Substitutions in a Minibinder Against a STAS/SEC14 Domain-Containing Protein

The target is a STAS/SEC14 domain-containing protein.

Target sequence: MTTWSVDVTDGVMVWRFPDGMNQEEFGQSAYERFTELLDEHDVHGMVTEVEITDAFSAETFEVWERSGREAAAAGVERWAVVAEGIKSLSLKSQVSVADLDIYTTEEFDEAMAWVDG

Starting binder sequence: KEFTREESRKWLKLTRKLLEKYKKNPTEKLRKKVKYYIIHYEFLKGRFAPEVAEELKKVFEKLKEALQ

The predicted pose of the binder on its target:
């Protein structure tokens, strides 16, 4: 069974969304865990690695936008999105929150460095 | 939010590269990538910088033809 994972280390929340996962999980189990972790930790940065090769649904884009607003409200300052091609650009276009800087890259290590810089 | 000129040019560059790769070697992985490009484009068209939008539309028309 293929599903998402998340971990919080030193104030950085790191998400991995593997290829083949059910996108409905974005707005269900993953979002529930997201809000729990934001309450349990002082999260200043997020890194989200997206390996999904399928197109995102309109619902997935909506959840992405909502996540950005909630993260900013909780004090997250930087959100790096790791995805290939136009997917990272597409996801960045959905989030426009004044207090949250969003970075896109295809390289995980670059994303981690940017969130900590 | 609307794509900047640079982001729009990146879409164009990446889409042209994908079209070239797919025409040369139409693997199942590239076919999936072509499909997701088209779906995202259709969802997001109207957000592209004016100086890129028409050229990008033409490339996506070719991409759709190659998929058929």

Every structure and every effect on binding described here comes from a computational model's assessment of the interface, not from measurement.

Trial 1, L14Y+Y36R+H40N, is predicted to be strongly deleterious. The variant cannot be placed reliably on the target, so only the old contacts are informative. In the parent, the best design so far, binder L14 lies against target G85 and I86. On the binder's second helix, Y36 covers target A55, I86 and K87 and hydrogen bonds to E84, while H40 hydrogen bonds to target S90 and the backbone of F56. Altering both central residues probably disrupts a close fit.

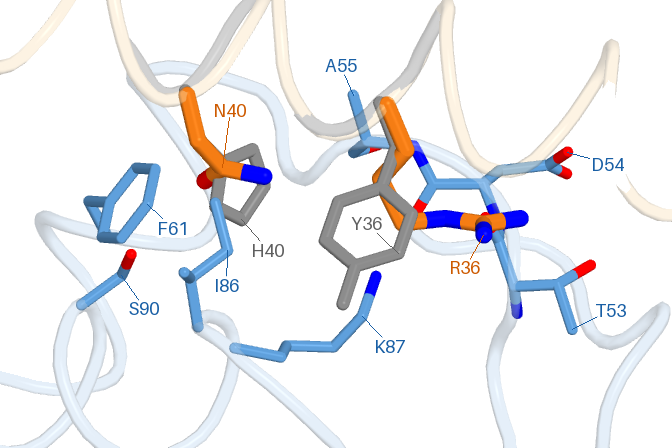
Y36R and H40N laid onto the parent's pose near target A55, F61, I86, K87 and S90, with old side chains gray, new ones orange and target residues blue. These views use one predicted model apiece and draw its polar contacts as dashes; a bond that most other predictions lack is treated as absent in the text.

In trial 2, F3M+Y37Q+F43V is expected to reduce affinity sharply, leaving the binding mode uncertain. The binder loses the rings of F3, which meets target L89 and S93, Y37, which meets target I86, and F43, which meets target A58 and F61. The replacements may cover these largely nonpolar surfaces less well.

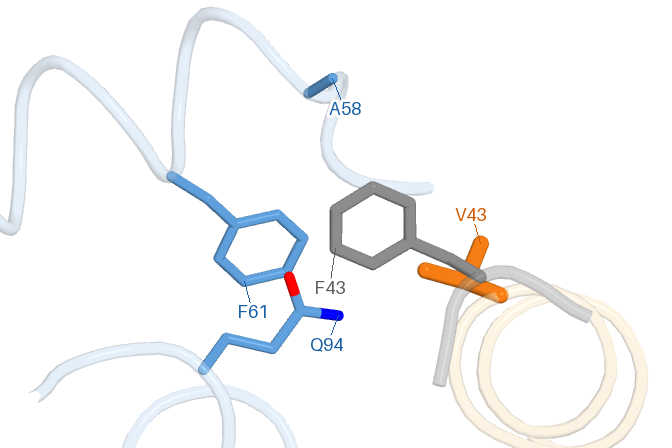
F43V with target A58, F61 and Q94.

Trial 3 makes H40R+F43L+R47L and is predicted to diminish binding greatly. No dependable complex emerges. Arginine is longer than the binder's H40 and may not fit its place beside target A55, F56 and F61. Leucine at binder position 47 cannot reproduce arginine's hydrogen bond to target Q94.

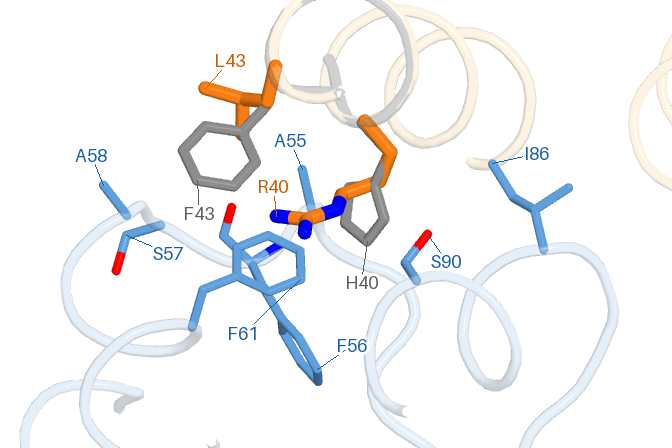
H40R and F43L laid onto the parent's pose near target A55, F56, A58, F61 and S90.

A large loss of affinity is expected from E7K+Y36S+Y37M in trial 4, with no well-defined pose. Binder E7, on the first helix, forms a salt bridge with target K92, and lysine would put like charges together. Serine at binder position 36 is probably too small to cover target A55, I86 and K87.

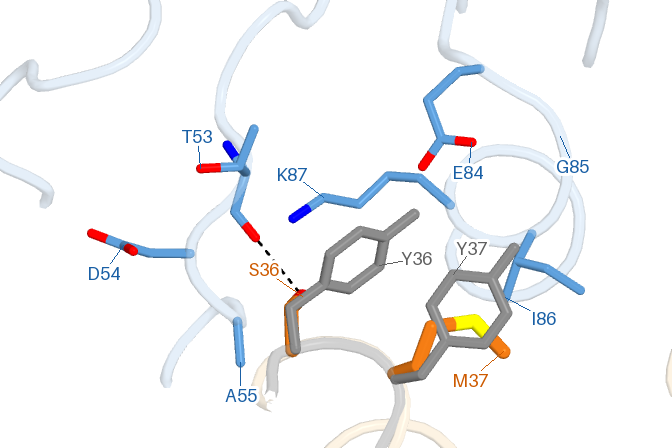
Y36S and Y37M with target A55, E84, I86 and K87.

Trial 5, E7V+Y37I+H40F, is also predicted to be highly deleterious, and its placement is unreliable. Valine has no charge to pair with target K92. Phenylalanine keeps a ring at binder position 40 but cannot hydrogen bond to target F56 or S90, so added hydrophobicity may come at the expense of useful polar contacts.

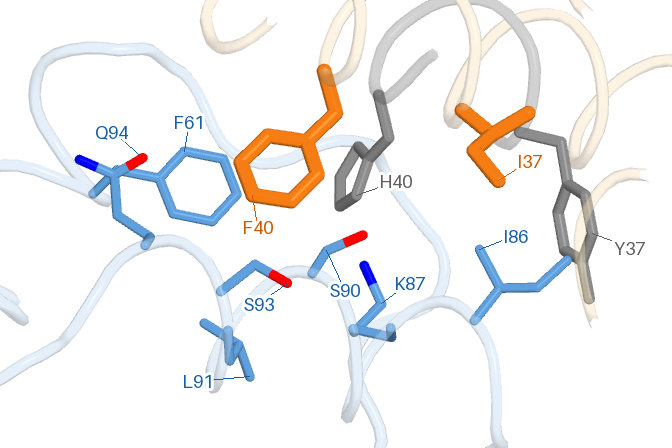
H40F and Y37I with target F61, I86, K87 and S90.

For trial 6, Y37R+L44M+R47I, the prediction is much weaker binding. The model finds no convincing arrangement. A charge now occupies the binder position beside hydrophobic target I86, methionine replaces the leucine touching target S90, and the side-chain hydrogen bond to target Q94 becomes impossible. Their separate costs are unknown.

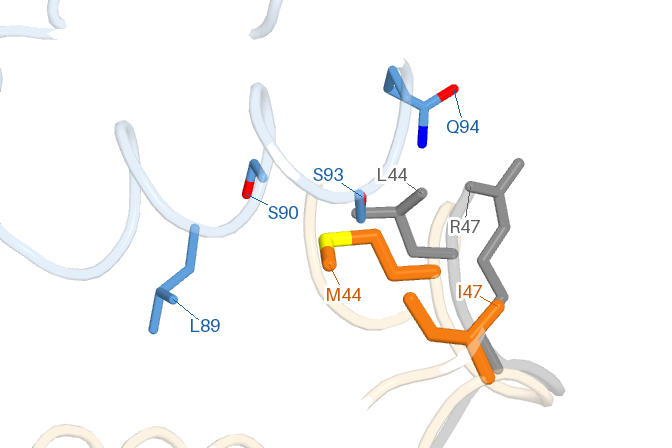
L44M and R47I with target L89, S90, S93 and Q94.

Trial 7 combines F3L+F43Q+R47Q, which is expected to reduce affinity severely. Again the pose is unresolved. Polar glutamine seems a poor partner for target A58 and F61, which the ring of binder F43 covers in the parent, and leucine offers target L89 less surface than binder F3 does.

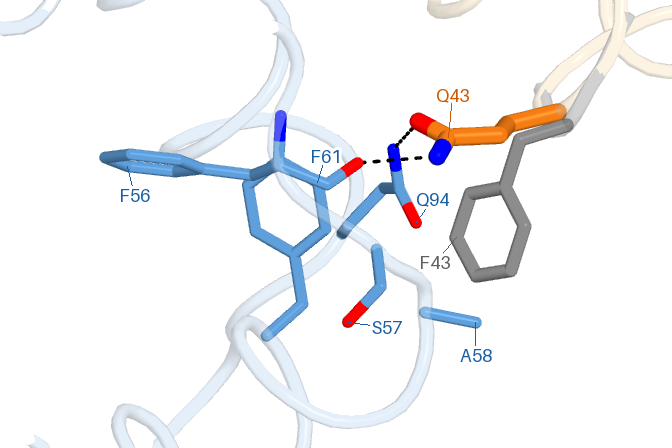
F43Q with target F56, A58, F61 and Q94.

In trial 8, F3V+L44A+R47W is predicted to be deleterious, though less drastically. Binder V3 only grazes target S93 and no longer reaches L89, A44 gives up the contact with target S90, and W47 brushes target Q94 without a hydrogen bond. Binder K1 trades its backbone bond with target S93 for links to E65 and Q94, while binder Y36 loses packing against target E84 and I86. The smaller side chains apparently leave the target's helix poorly covered.

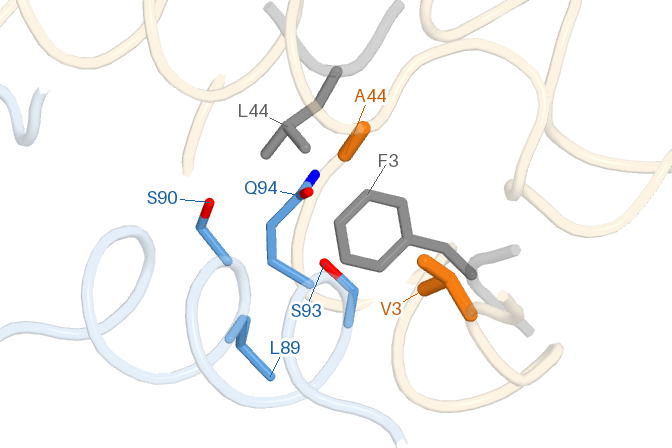
F3V and L44A with target L89, S90, S93 and Q94.

Trial 9, K33H+Y36E+Y37L, is predicted to diminish binding substantially, and yields no trustworthy pose. Binder K33 and Y36 both engage target E84 in the parent. Mostly uncharged histidine would weaken the salt bridge, and glutamate would bring a second negative charge close to it, so repulsion is a plausible cause.

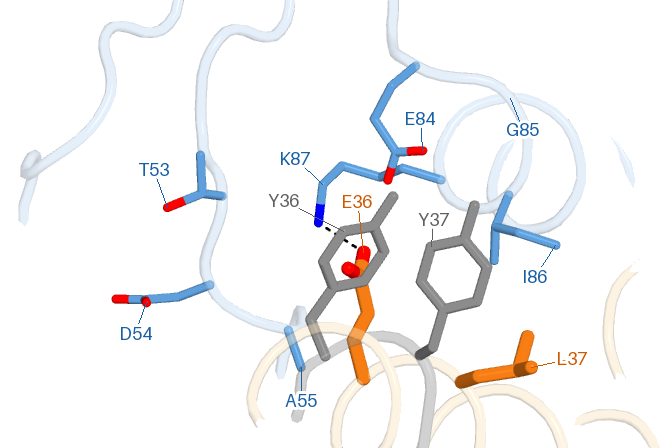
Y36E and Y37L with target A55, E84, I86 and K87.

With F3L+K32E+K33F, trial 10 is expected to lose much of the parent's affinity. The complex is poorly determined. Binder K32 and K33 normally pair with target D54 and E84, acidic residues in separate loops. Reversing one charge and removing the other probably spoils this complementarity, although F3L may contribute.

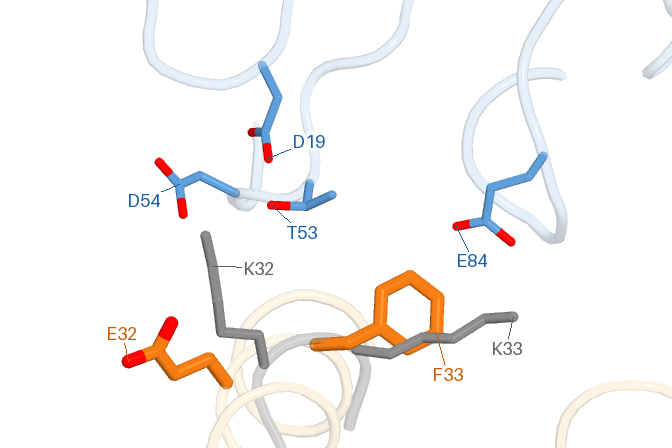
K33F and K32E laid onto the parent's pose near target D19, T53, D54 and E84.

Trial 11, K1S+F43Y+L44F, is predicted to be beneficial. Binder S1 keeps a backbone hydrogen bond to target S93, and Y43 preserves the ring contact with target A58 and F61. Whereas binder L44 meets only target S90, F44 also reaches F61 and Q94, and binder H40 gains a contact with target I86. The broader ring at position 44 is the likeliest explanation, though it is not tested alone. This variant becomes the parent.

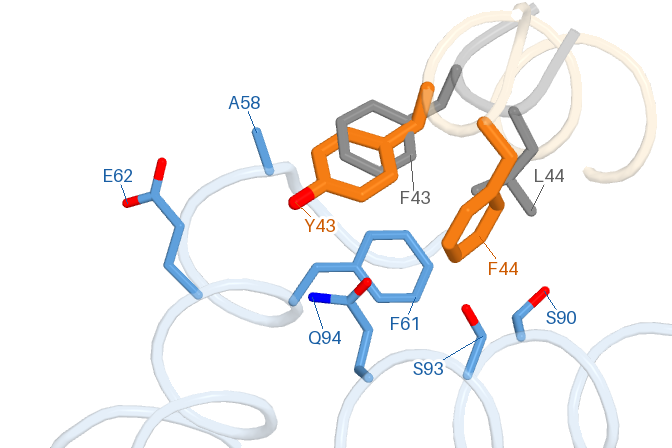
L44F and F43Y with target A58, F61, S90, S93 and Q94.

In trial 12, K10Q+Y36W+F44I is predicted to be strongly deleterious, with no reliable pose to inspect. Isoleucine probably cannot span target F61, S90 and Q94 as binder F44 does, and tryptophan may be too bulky between target A55 and K87. Glutamine also shortens binder K10, which rests against target L89.

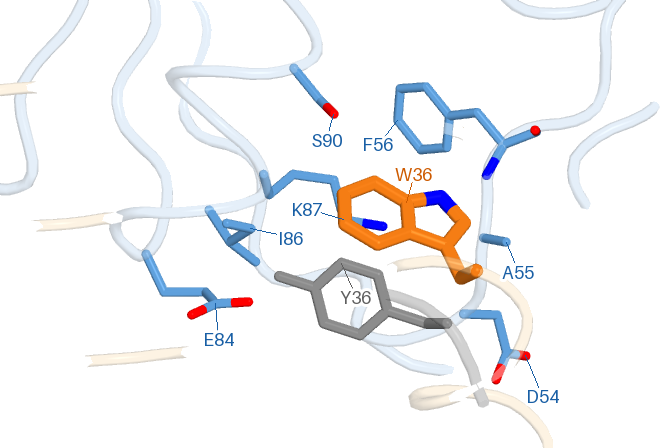
Y36W with target A55, E84, I86 and K87.

Trial 13 introduces E7D+Y36M+K58E and is expected to enhance affinity. Binder D7 retains the salt bridge to target K92 and the contact with L89. Binder M36 still lies against target A55, I86 and K87 but has no hydrogen bond to E84, so that bond is dispensable here, and a flexible nonpolar chain may suit the site. Binder E58, on the third helix, makes no lasting target contact, while binder F3 now also touches target S90. No single substitution can be credited, and all three are carried forward.

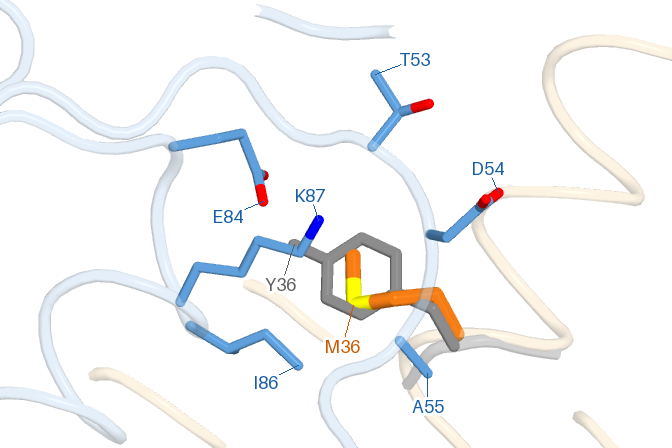
Y36M with target A55, E84, I86 and K87.

S1F+W11Y+R47Q, in trial 14, is predicted to diminish binding. Binder F1 leans against target E65 and Q94 but lacks the hydrogen bond from S1 to target S93. Binder Y11 meets target I86 and L89 as tryptophan does, with a smaller ring, and Q47 loses steady contact with the target. The missing hydrogen bonds to target S93 and Q94 may account for the decline.

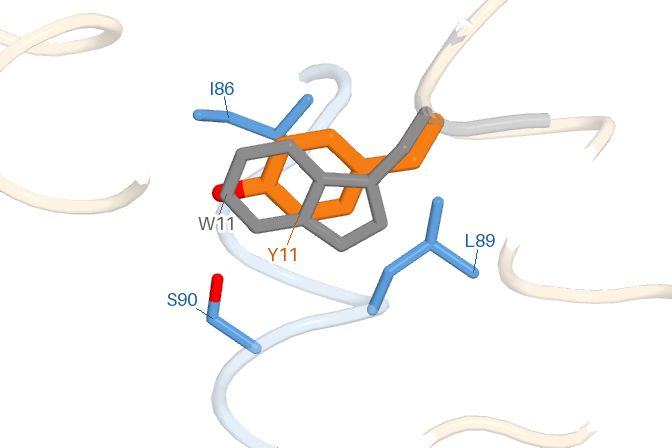
W11Y with target I86, L89 and S90.

Trial 15, E2N+R5L+F60Y, is predicted to boost binding. None of the new side chains contacts the target consistently, and binder E2 only skims target S93 in the parent. Elsewhere, binder S1 gains a backbone-to-backbone hydrogen bond with target S93, and binder F3 loses its contact with target S90. These shifts do not clearly explain the gain, which may be indirect. The variant is the new parent.

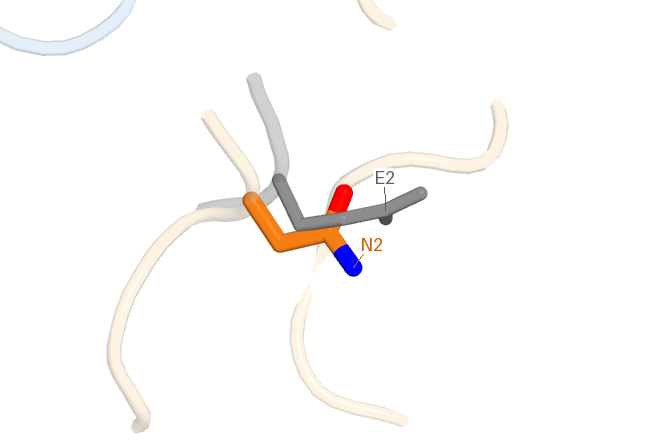
E2N, with no target residue close enough to be drawn.

In trial 16, F3D+I39V+F44V is expected to reduce affinity greatly. Binder D3 loses target L89 and S93 and only grazes K92. Binder V39 still meets target A55, but V44 keeps only target S90, releasing F61, S93 and Q94. The hydrogen bonds from binder S1 and R47 to target S93 and Q94 also disappear. Despite some new packing elsewhere, removing both rings appears to loosen this end of the interface.

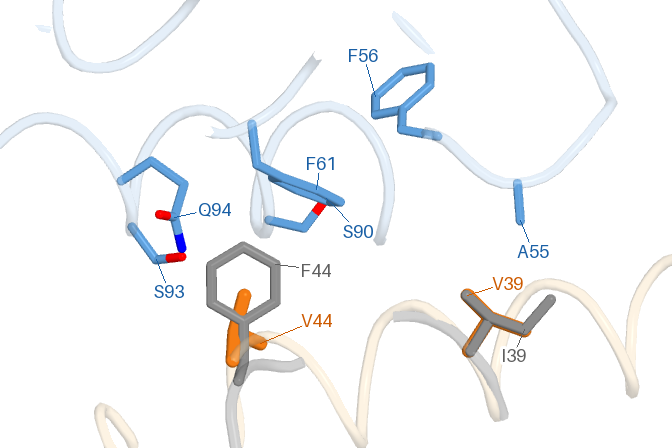
F44V and I39V with target A55, F61, S90, S93 and Q94.

The best design is that of trial 15, which carries K1S+E2N+R5L+E7D+Y36M+F43Y+L44F+K58E+F60Y. Its interface is modelled with confidence, and it is predicted to bind far better than the starting design.

Final binder sequence: SNFTLEDSRKWLKLTRKLLEKYKKNPTEKLRKKVKMYIIHYEYFKGRFAPEVAEELKEVYEKLKEALQ

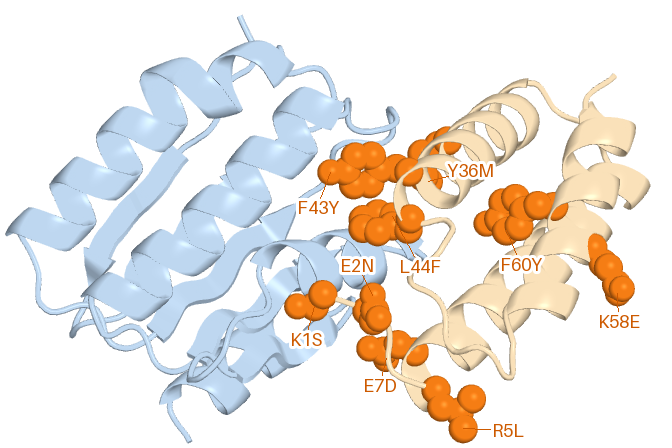
The final complex, with the target pale blue, the binder pale orange and side chains that differ from the start as orange spheres.

The predictions favor broad nonpolar coverage of the target's helix from I86 to Q94 and its neighboring A55, A58 and F61. In the binder, this means aromatic rings at positions 3, 11 and 37 against target L89 and I86, and at 43 and 44 against target A58, F61 and S90. Binder position 36 accepts methionine or tyrosine, and H40 supplies both packing and hydrogen bonds to target F56 and S90. Around this core, the favored binder has lysines at 32 and 33 for target D54 and E84, an acid at 7 for target K92, and hydrogen bonds from position 1 and R47 to target S93 and Q94.

The predictions disfavor shrinking the rings at binder positions 3, 43 and 44, replacing H40 or R47, putting charged, tiny or very bulky residues at 36, and breaking the salt bridges. Because every substitution is tested alongside others, these preferences remain inferences from combinations.